User: A phenylalanine stands out in this largely helical site on a bacteriophage-related protein from Ralstonia.

Target: MLDFNHRNHRPKTRSAIEPRRTRRAARPRPLVTMRVVERLLLRHINAPVTGLMPEQRLILAVLCQAIADARYGENRSVQEDAERFLRGGDLAQVAGLIDLNPAFVREVAVKTGYLLAAADELQERSADARLQ

Starting minibinder: SAENEPRRMGLTSAEARAEIAREARDDEANGEDPDEPFKTSEEEIERLLEEIAEHLLKASPEMRAKYIEIAERLARNSLVGRPFAEGLLAKLR

Predicted complex (target, then binder):
Amino acid sequence: MLDFNHRNHRPKTRSAIEPRRTRRAARPRPLVTMRVVERLLLRHINAPVTGLMPEQRLILAVLCQAIADARYGENRSVQEDAERFLRGGDLAQVAGLIDLNPAFVREVAVKTGYLLAAADELQERSADARLQ
Amino acid sequence: SAENEPRRMGLTSAEARAEIAREARDDEANGEDPDEPFKTSEEEIERLLEEIAEHLLKASPEMRAKYIEIAERLARNSLVGRPFAEGLLAKLR
Repeated sequence: MLDFNHRNHRPKTRSAIEPRRTRRAARPRPLVTMRVVERLLLRHINAPVTGLMPEQRLILAVLCQAIADARYGENRSVQEDAERFLRGGDLAQVAGLIDLNPAFVREVAVKTGYLLAAADELQERSADARLQ
Repeated sequence: SAENEPRRMGLTSAEARAEIAREARDDEANGEDPDEPFKTSEEEIERLLEEIAEHLLKASPEMRAKYIEIAERLARNSLVGRPFAEGLLAKLR
């Protein structure tokens, strides 16, 4: 006479075990390592024969970290900050300090798979707005 | 053409795909995994900034002031750039 626990309120396993995945869980993997990204950017920096100038080394490191963080930042806030940096005017300001074309930097980030293309980003924003 | 001098202004889609495909084959041959996390360690950042600071000790005051301005702009404008910028400012001030 104490056996009502069995059927009372346990929904089938939908939300308790596997909540619906976010649209970001299936980001495509990059085509290349960050070593390659760095090398691609380096080839397009006009450096002296003796090697990169100090400002070139600083800016290259910042750009590489931003590209890596757009895909692999430790949390969503870091990833979104890196994406904003790469898509916005801040990239032009930073890359311009060493005469590196910001459109080229952005294109490398997109084509290597670290940064979502603008069309895919718009899709994600629309989906995020629905999920509020 | 695709094999000639890639321009600083950017690559065509075909040139970019070809260069990326070649580099991807090299990564596979070396056992590299693009899914591995990349994070510049605090030790690597410190070494980079020490090398840059050494160059700046030999630079003009105008060049040093320019780097301070760059670092302050990075620290204000970017979470990703902030560790580099604050570390550099700590060495120049």

What meets that residue, target Phe104?

Advisor: Binder Leu11, from a loop. All structures and outcomes here are computed, with no experiment behind them. Each candidate is compared with the template, the best design so far.

User: Is p.Asp35Pro a help, a hindrance, or neither?

Advisor: A predicted hindrance. The binder loop loses a salt bridge to target Arg29 and a hydrogen bond to Tyr72. Binder Pro34 also loses its packing, suggesting that the added proline distorts the loop.

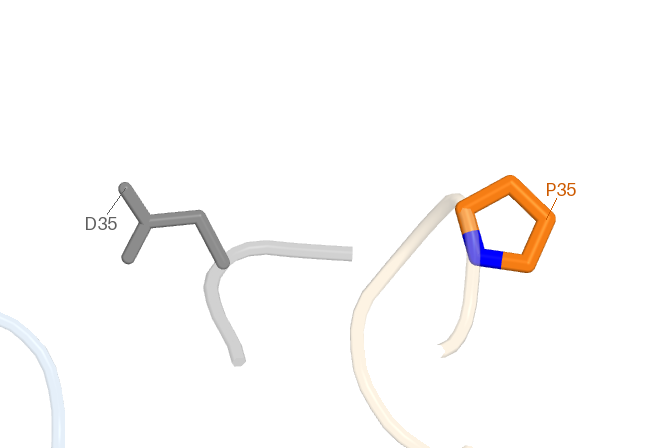
The p.Asp35Pro site, old side chain gray and new orange, with no target residue (otherwise blue) close enough to draw. The close-ups each come from a single predicted structure, whose polar contacts are dashed; the discussion ignores those that don't recur across predictions.

User: Gain, loss or no change from p.Leu11Ser?

Advisor: No predicted change. Serine gives up leucine's contacts with target His44 and Phe104, which appear dispensable.

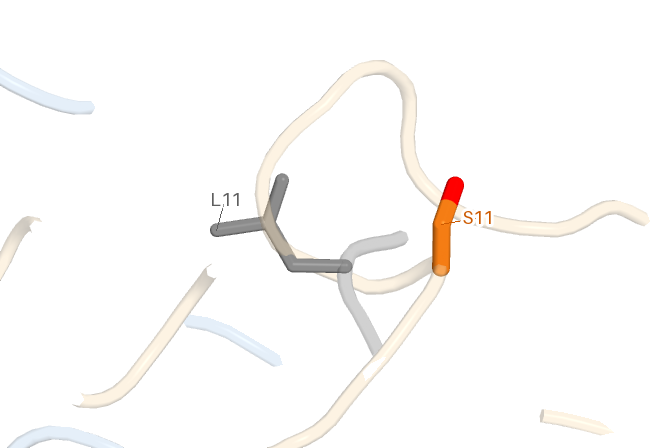
The p.Leu11Ser site, with no target residue close enough to draw.

User: Do p.Glu51Val and p.Leu88His weaken binding?

Advisor: Yes, greatly, in the prediction. In helix 2, valine trades a salt bridge to target Arg57 for contact with Pro54. In helix 4, histidine loses a light touch on target Leu58. Hydrogen bonds to target Lys111 and Asp81 also vanish. Neither substitution can be blamed alone.

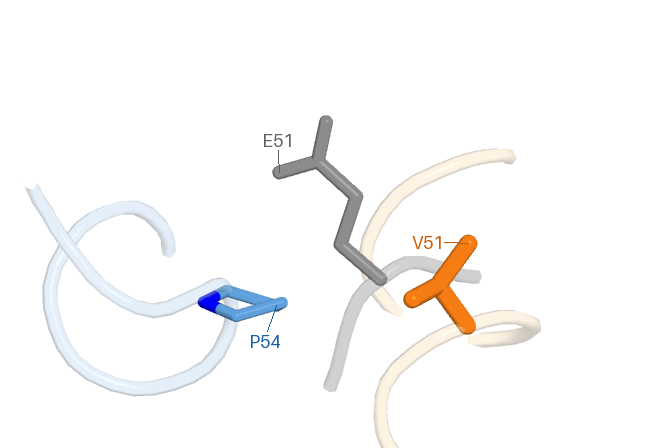
The p.Glu51Val site with target Pro54.

User: Is p.Arg8Ser bad news for binding?

Advisor: No, it is predicted to be neutral. Neither side chain engages the target steadily from this loop.

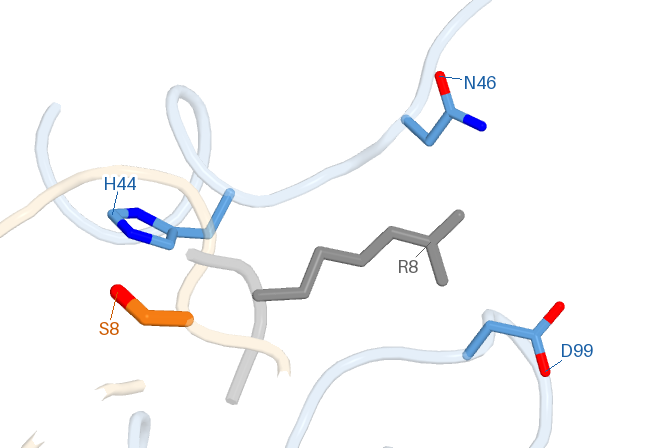
The p.Arg8Ser site with target His44, Asn46 and Asp99.

User: Would binding be better or worse after p.Arg8Ile and p.Ala16Leu?

Advisor: Far better, as modelled, and this becomes the template. Both positions previously lack steady contacts. Now binder Ile8 meets target Asn101, Ala103 and Phe104, while Leu16 in helix 1 rests against target Phe104, Glu107, Val108 and Lys111. Binder Met9 also reaches target Leu100. Together they probably bury the nonpolar surface around the phenylalanine.

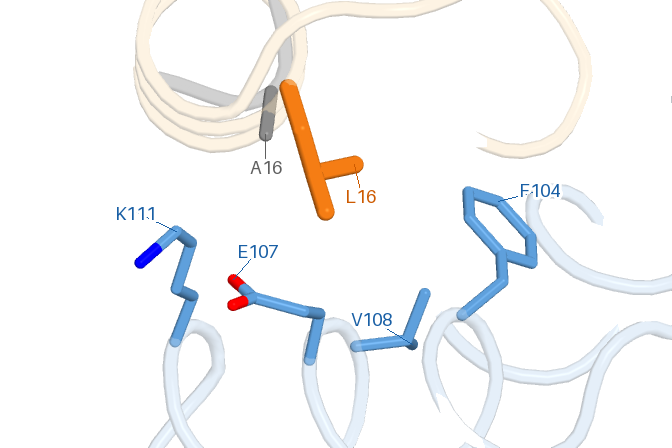
The p.Ala16Leu site with target Phe104, Glu107, Val108 and Lys111.

User: What is your verdict on p.Pro37Trp?

Advisor: A predicted hindrance. This loop position switches from target His6 to Tyr72, while binder Phe38 and Thr40 lose hold of target Gln65. Replacing rigid proline with a bulky ring may reshape the loop.

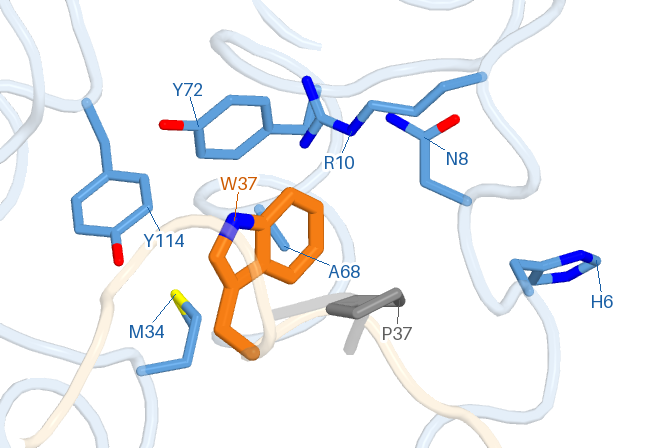
The p.Pro37Trp site with target residues including His6, Met34 and Tyr72.

User: Gain, loss or no change from p.Val80Ser?

Advisor: A computed gain, carried forward. Serine in helix 4 keeps valine's contacts with target Gln65 and Ala66, and hydrogen-bonds to Asp69 in place of a backbone bond to Asp81. A small hydroxyl plausibly suits that acidic neighbour. Binder Leu74 and Phe84 also gain packing.

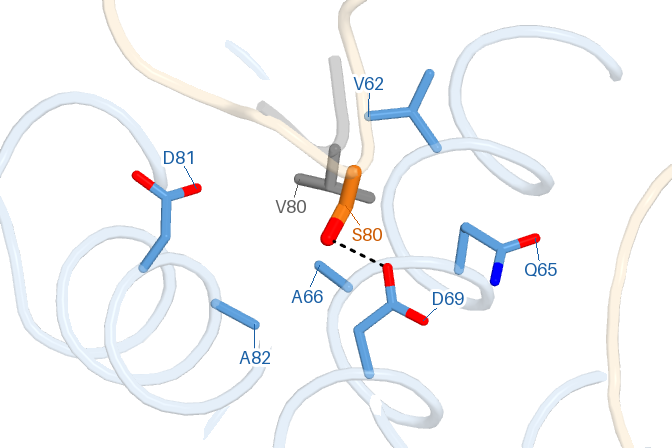
The p.Val80Ser site with target Gln65, Ala66, Asp69 and Asp81.

User: Do p.Leu16Asn and p.Ile20Thr weaken binding?

Advisor: Yes, predicted binding falls sharply. Asparagine loses all of leucine's packing, and threonine, also in helix 1, exchanges target Leu31, Lys111 and Thr112 for Val32. Binder Ile8 and Met9 lose contacts too. Polar side chains seem ill suited to this greasy patch, though their effects are not separated.

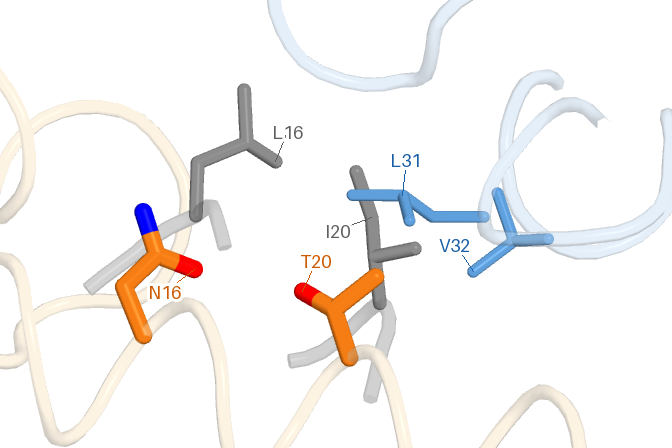
The p.Ile20Thr and p.Leu16Asn sites with target Leu31 and Val32.

User: Are p.Lys39Gly and p.Leu56Met bad news?

Advisor: No, the prediction is neutral. Loop position 39 still grazes target Gln65, and position 56 in helix 2 still meets target Glu55. Binder Phe38 and Thr40 lose backbone hydrogen bonds to that glutamine without evident cost.

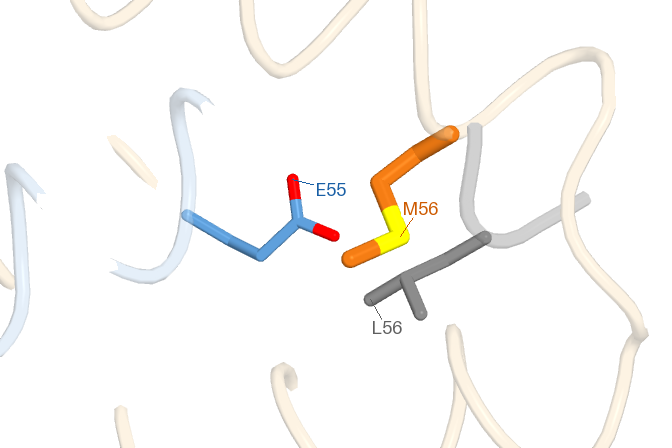
The p.Leu56Met site with target Glu55.

User: Better or worse after p.Leu49Val and p.Ile52Ala?

Advisor: Better, by prediction, and both join the template. In helix 2, valine withdraws to the edge of target Leu58, while alanine keeps target Glu55 and Leu58 but loses Pro54. Binder Leu88 now packs against target Leu58, and binder Ile70 against target Val94. Smaller side chains may let the neighbouring helices settle closer.

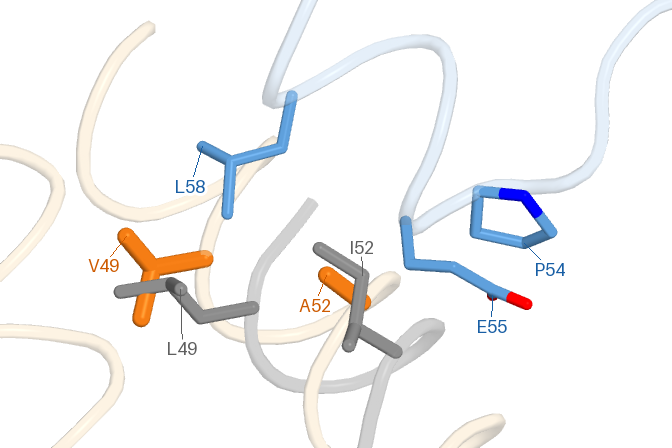
The p.Ile52Ala and p.Leu49Val sites with target Pro54, Glu55 and Leu58.

User: Do p.Glu32Tyr and p.Asp35Met help, hinder, or neither?

Advisor: Neither, as modelled. The loop's salt bridges to target Arg35 and Arg29 go, as does its bond to Tyr72, but packing against both arginines may compensate. The earlier loss at binder position 35 thus looks specific to proline.

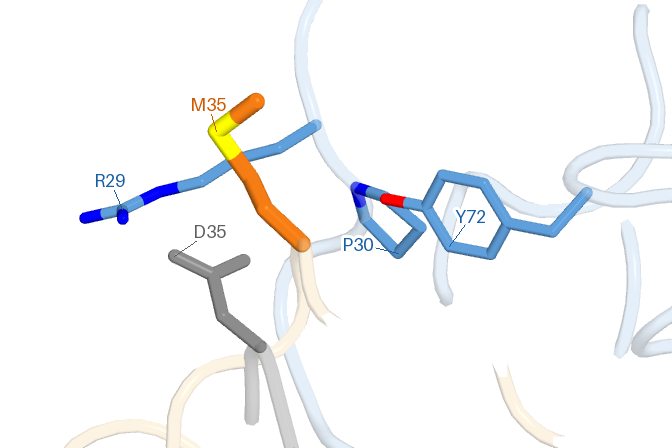
The p.Asp35Met site with target Arg29, Pro30 and Tyr72.

User: Gain, loss or no change from p.Thr40Leu?

Advisor: No change is expected. This loop residue loses its side-chain hydrogen bond to target Gln65 but keeps the backbone one, which needs no hydroxyl.

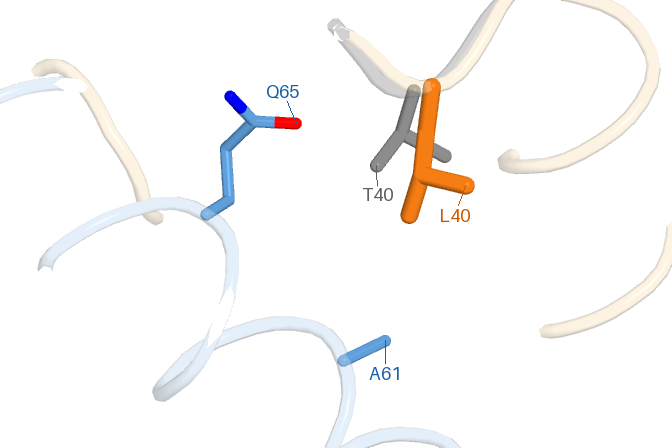
The p.Thr40Leu site with target Ala61 and Gln65.

User: Does p.Leu48Asp weaken binding?

Advisor: No, predicted binding looks unaffected. Helix 2 loses leucine's packing against target Arg57, but binder Glu51 forms a salt bridge with that arginine, perhaps offsetting it.

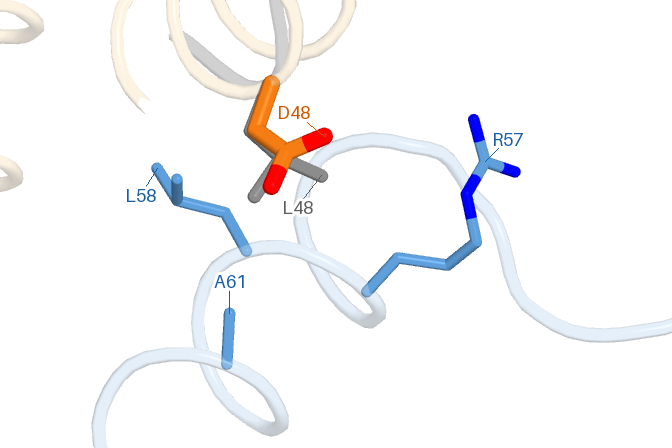
The p.Leu48Asp site with target Arg57, Leu58 and Ala61.

User: Are p.Asp27Pro and p.Glu32Ala bad news?

Advisor: No, they are neutral in the model. Helix 1 loses aspartate's hydrogen bonds to target Thr33, and the loop loses its salt bridge to target Arg35. Binder Asn30 takes over bonding to the threonine, possibly cushioning the change.

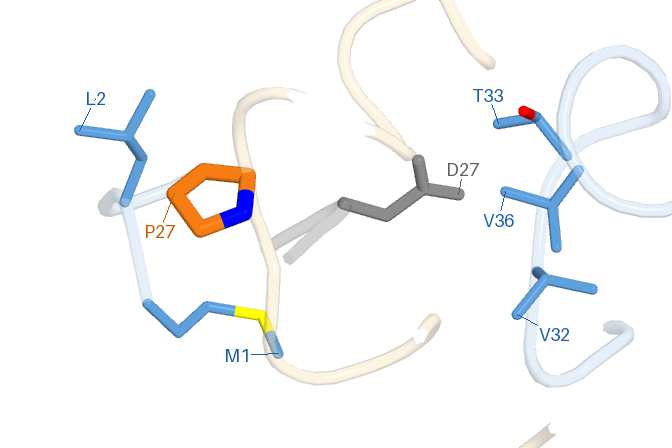
The p.Asp27Pro site with target Val32, Thr33 and Val36.

User: Better or worse after p.Glu19Tyr and p.Asp35Ile?

Advisor: Neither, predicted binding is similar. Tyrosine in helix 1 keeps target Leu40 but drops polar links to Arg43 and His44. Isoleucine loses target Arg29 and only brushes Tyr72. New contacts elsewhere, including binder Asp27 pairing with target Arg35, may balance this.

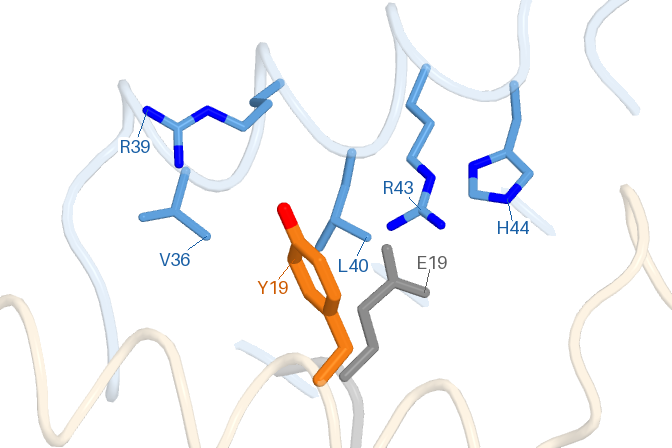
The p.Glu19Tyr site with target Leu40, Arg43 and His44.

User: Your verdict on p.Met9Gly with p.Leu79Ile?

Advisor: Neither help nor hindrance, as computed. Glycine trades loop packing against target Leu100, Asn101 and Phe104 for a backbone hydrogen bond to His44. Isoleucine in helix 4 preserves leucine's contacts with target Val78 and Asp81.

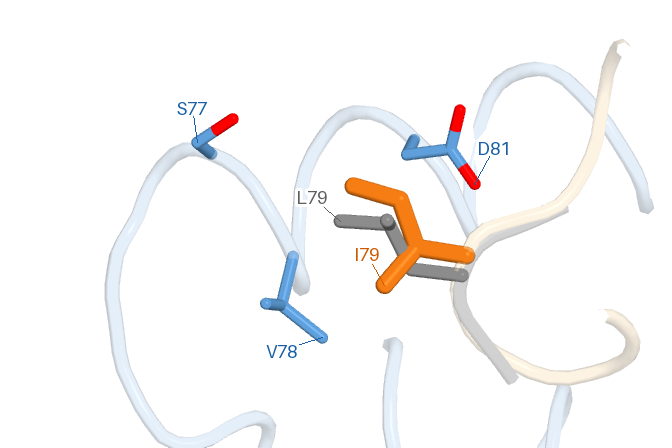
The p.Leu79Ile site with target Ser77, Val78 and Asp81.

User: Gain, loss or no change from p.Glu19Leu?

Advisor: No predicted change. Leucine lies against target Leu40 and Arg43, so glutamate's salt bridge to that arginine and hydrogen bond to target His44 appear optional.

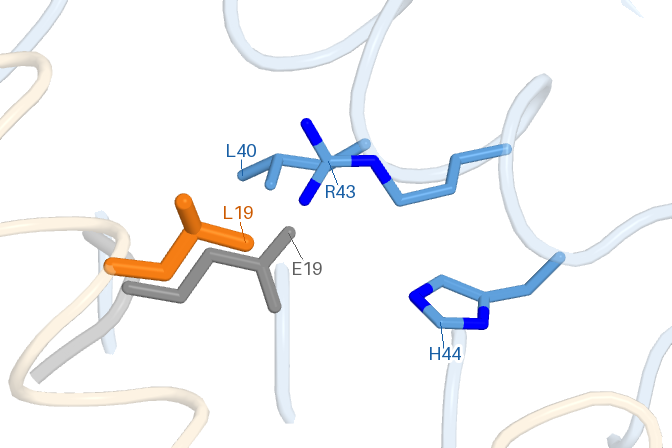
The p.Glu19Leu site with target Leu40, Arg43 and His44.

User: Does p.Glu51Leu weaken binding?

Advisor: No, modelled binding holds. Either side chain only skims target Pro54. This hints that p.Leu88His drives the earlier large loss, although both the template and the replacement differ here.

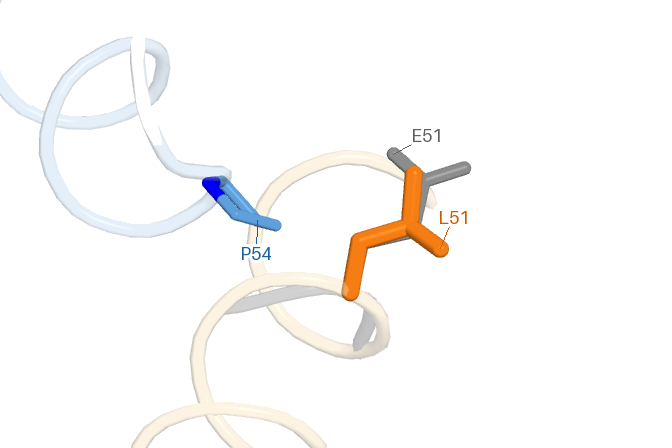
The p.Glu51Leu site with target Pro54.

User: Is p.Ile20Val bad news?

Advisor: No, it is predicted to be neutral. Valine is shorter but still nonpolar, and retains target Leu31, Lys111 and Thr112.

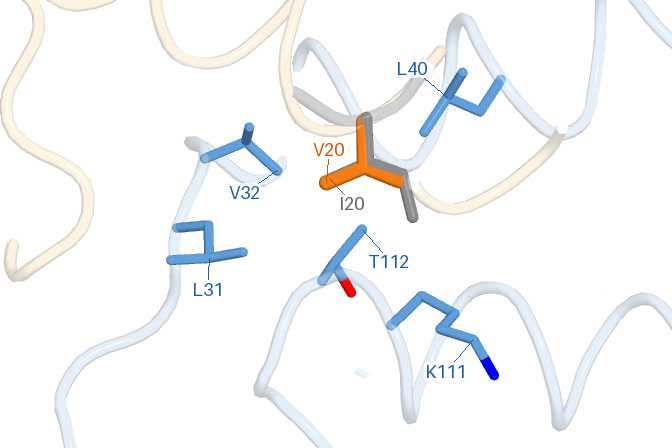
The p.Ile20Val site with target Leu31, Lys111 and Thr112.

User: Which candidate is best overall?

Advisor: The one carrying p.Arg8Ile, p.Ala16Leu, p.Leu49Val, p.Ile52Ala and p.Val80Ser. Its interface is confidently modelled, and its predicted binding is far better than the start's.

Sequence: SAENEPRIMGLTSAELRAEIAREARDDEANGEDPDEPFKTSEEEIERLVEEAAEHLLKASPEMRAKYIEIAERLARNSLSGRPFAEGLLAKLR

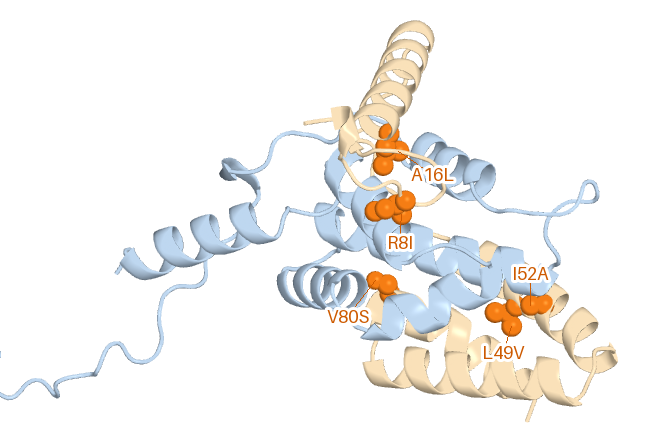
The final complex, target pale blue and binder pale orange, with side chains that differ from the start as orange spheres.

User: What does this target want from a binder?

Advisor: The predictions favor nonpolar side chains at binder positions 8, 16 and 20, covering the target from Phe104 across to Leu31. They favor serine at binder position 80 beside target Asp69, and a smaller pair at binder positions 49 and 52, with Phe84 and Leu88 covering target Leu58. Binder Phe38 and helix 3 supply further packing, though their main contacts go untested by substitution.

Several salt bridges appear replaceable. The changes to avoid are polar residues at binder positions 16 and 20 together, proline at 35, tryptophan at 37, and valine at 51 combined with histidine at 88.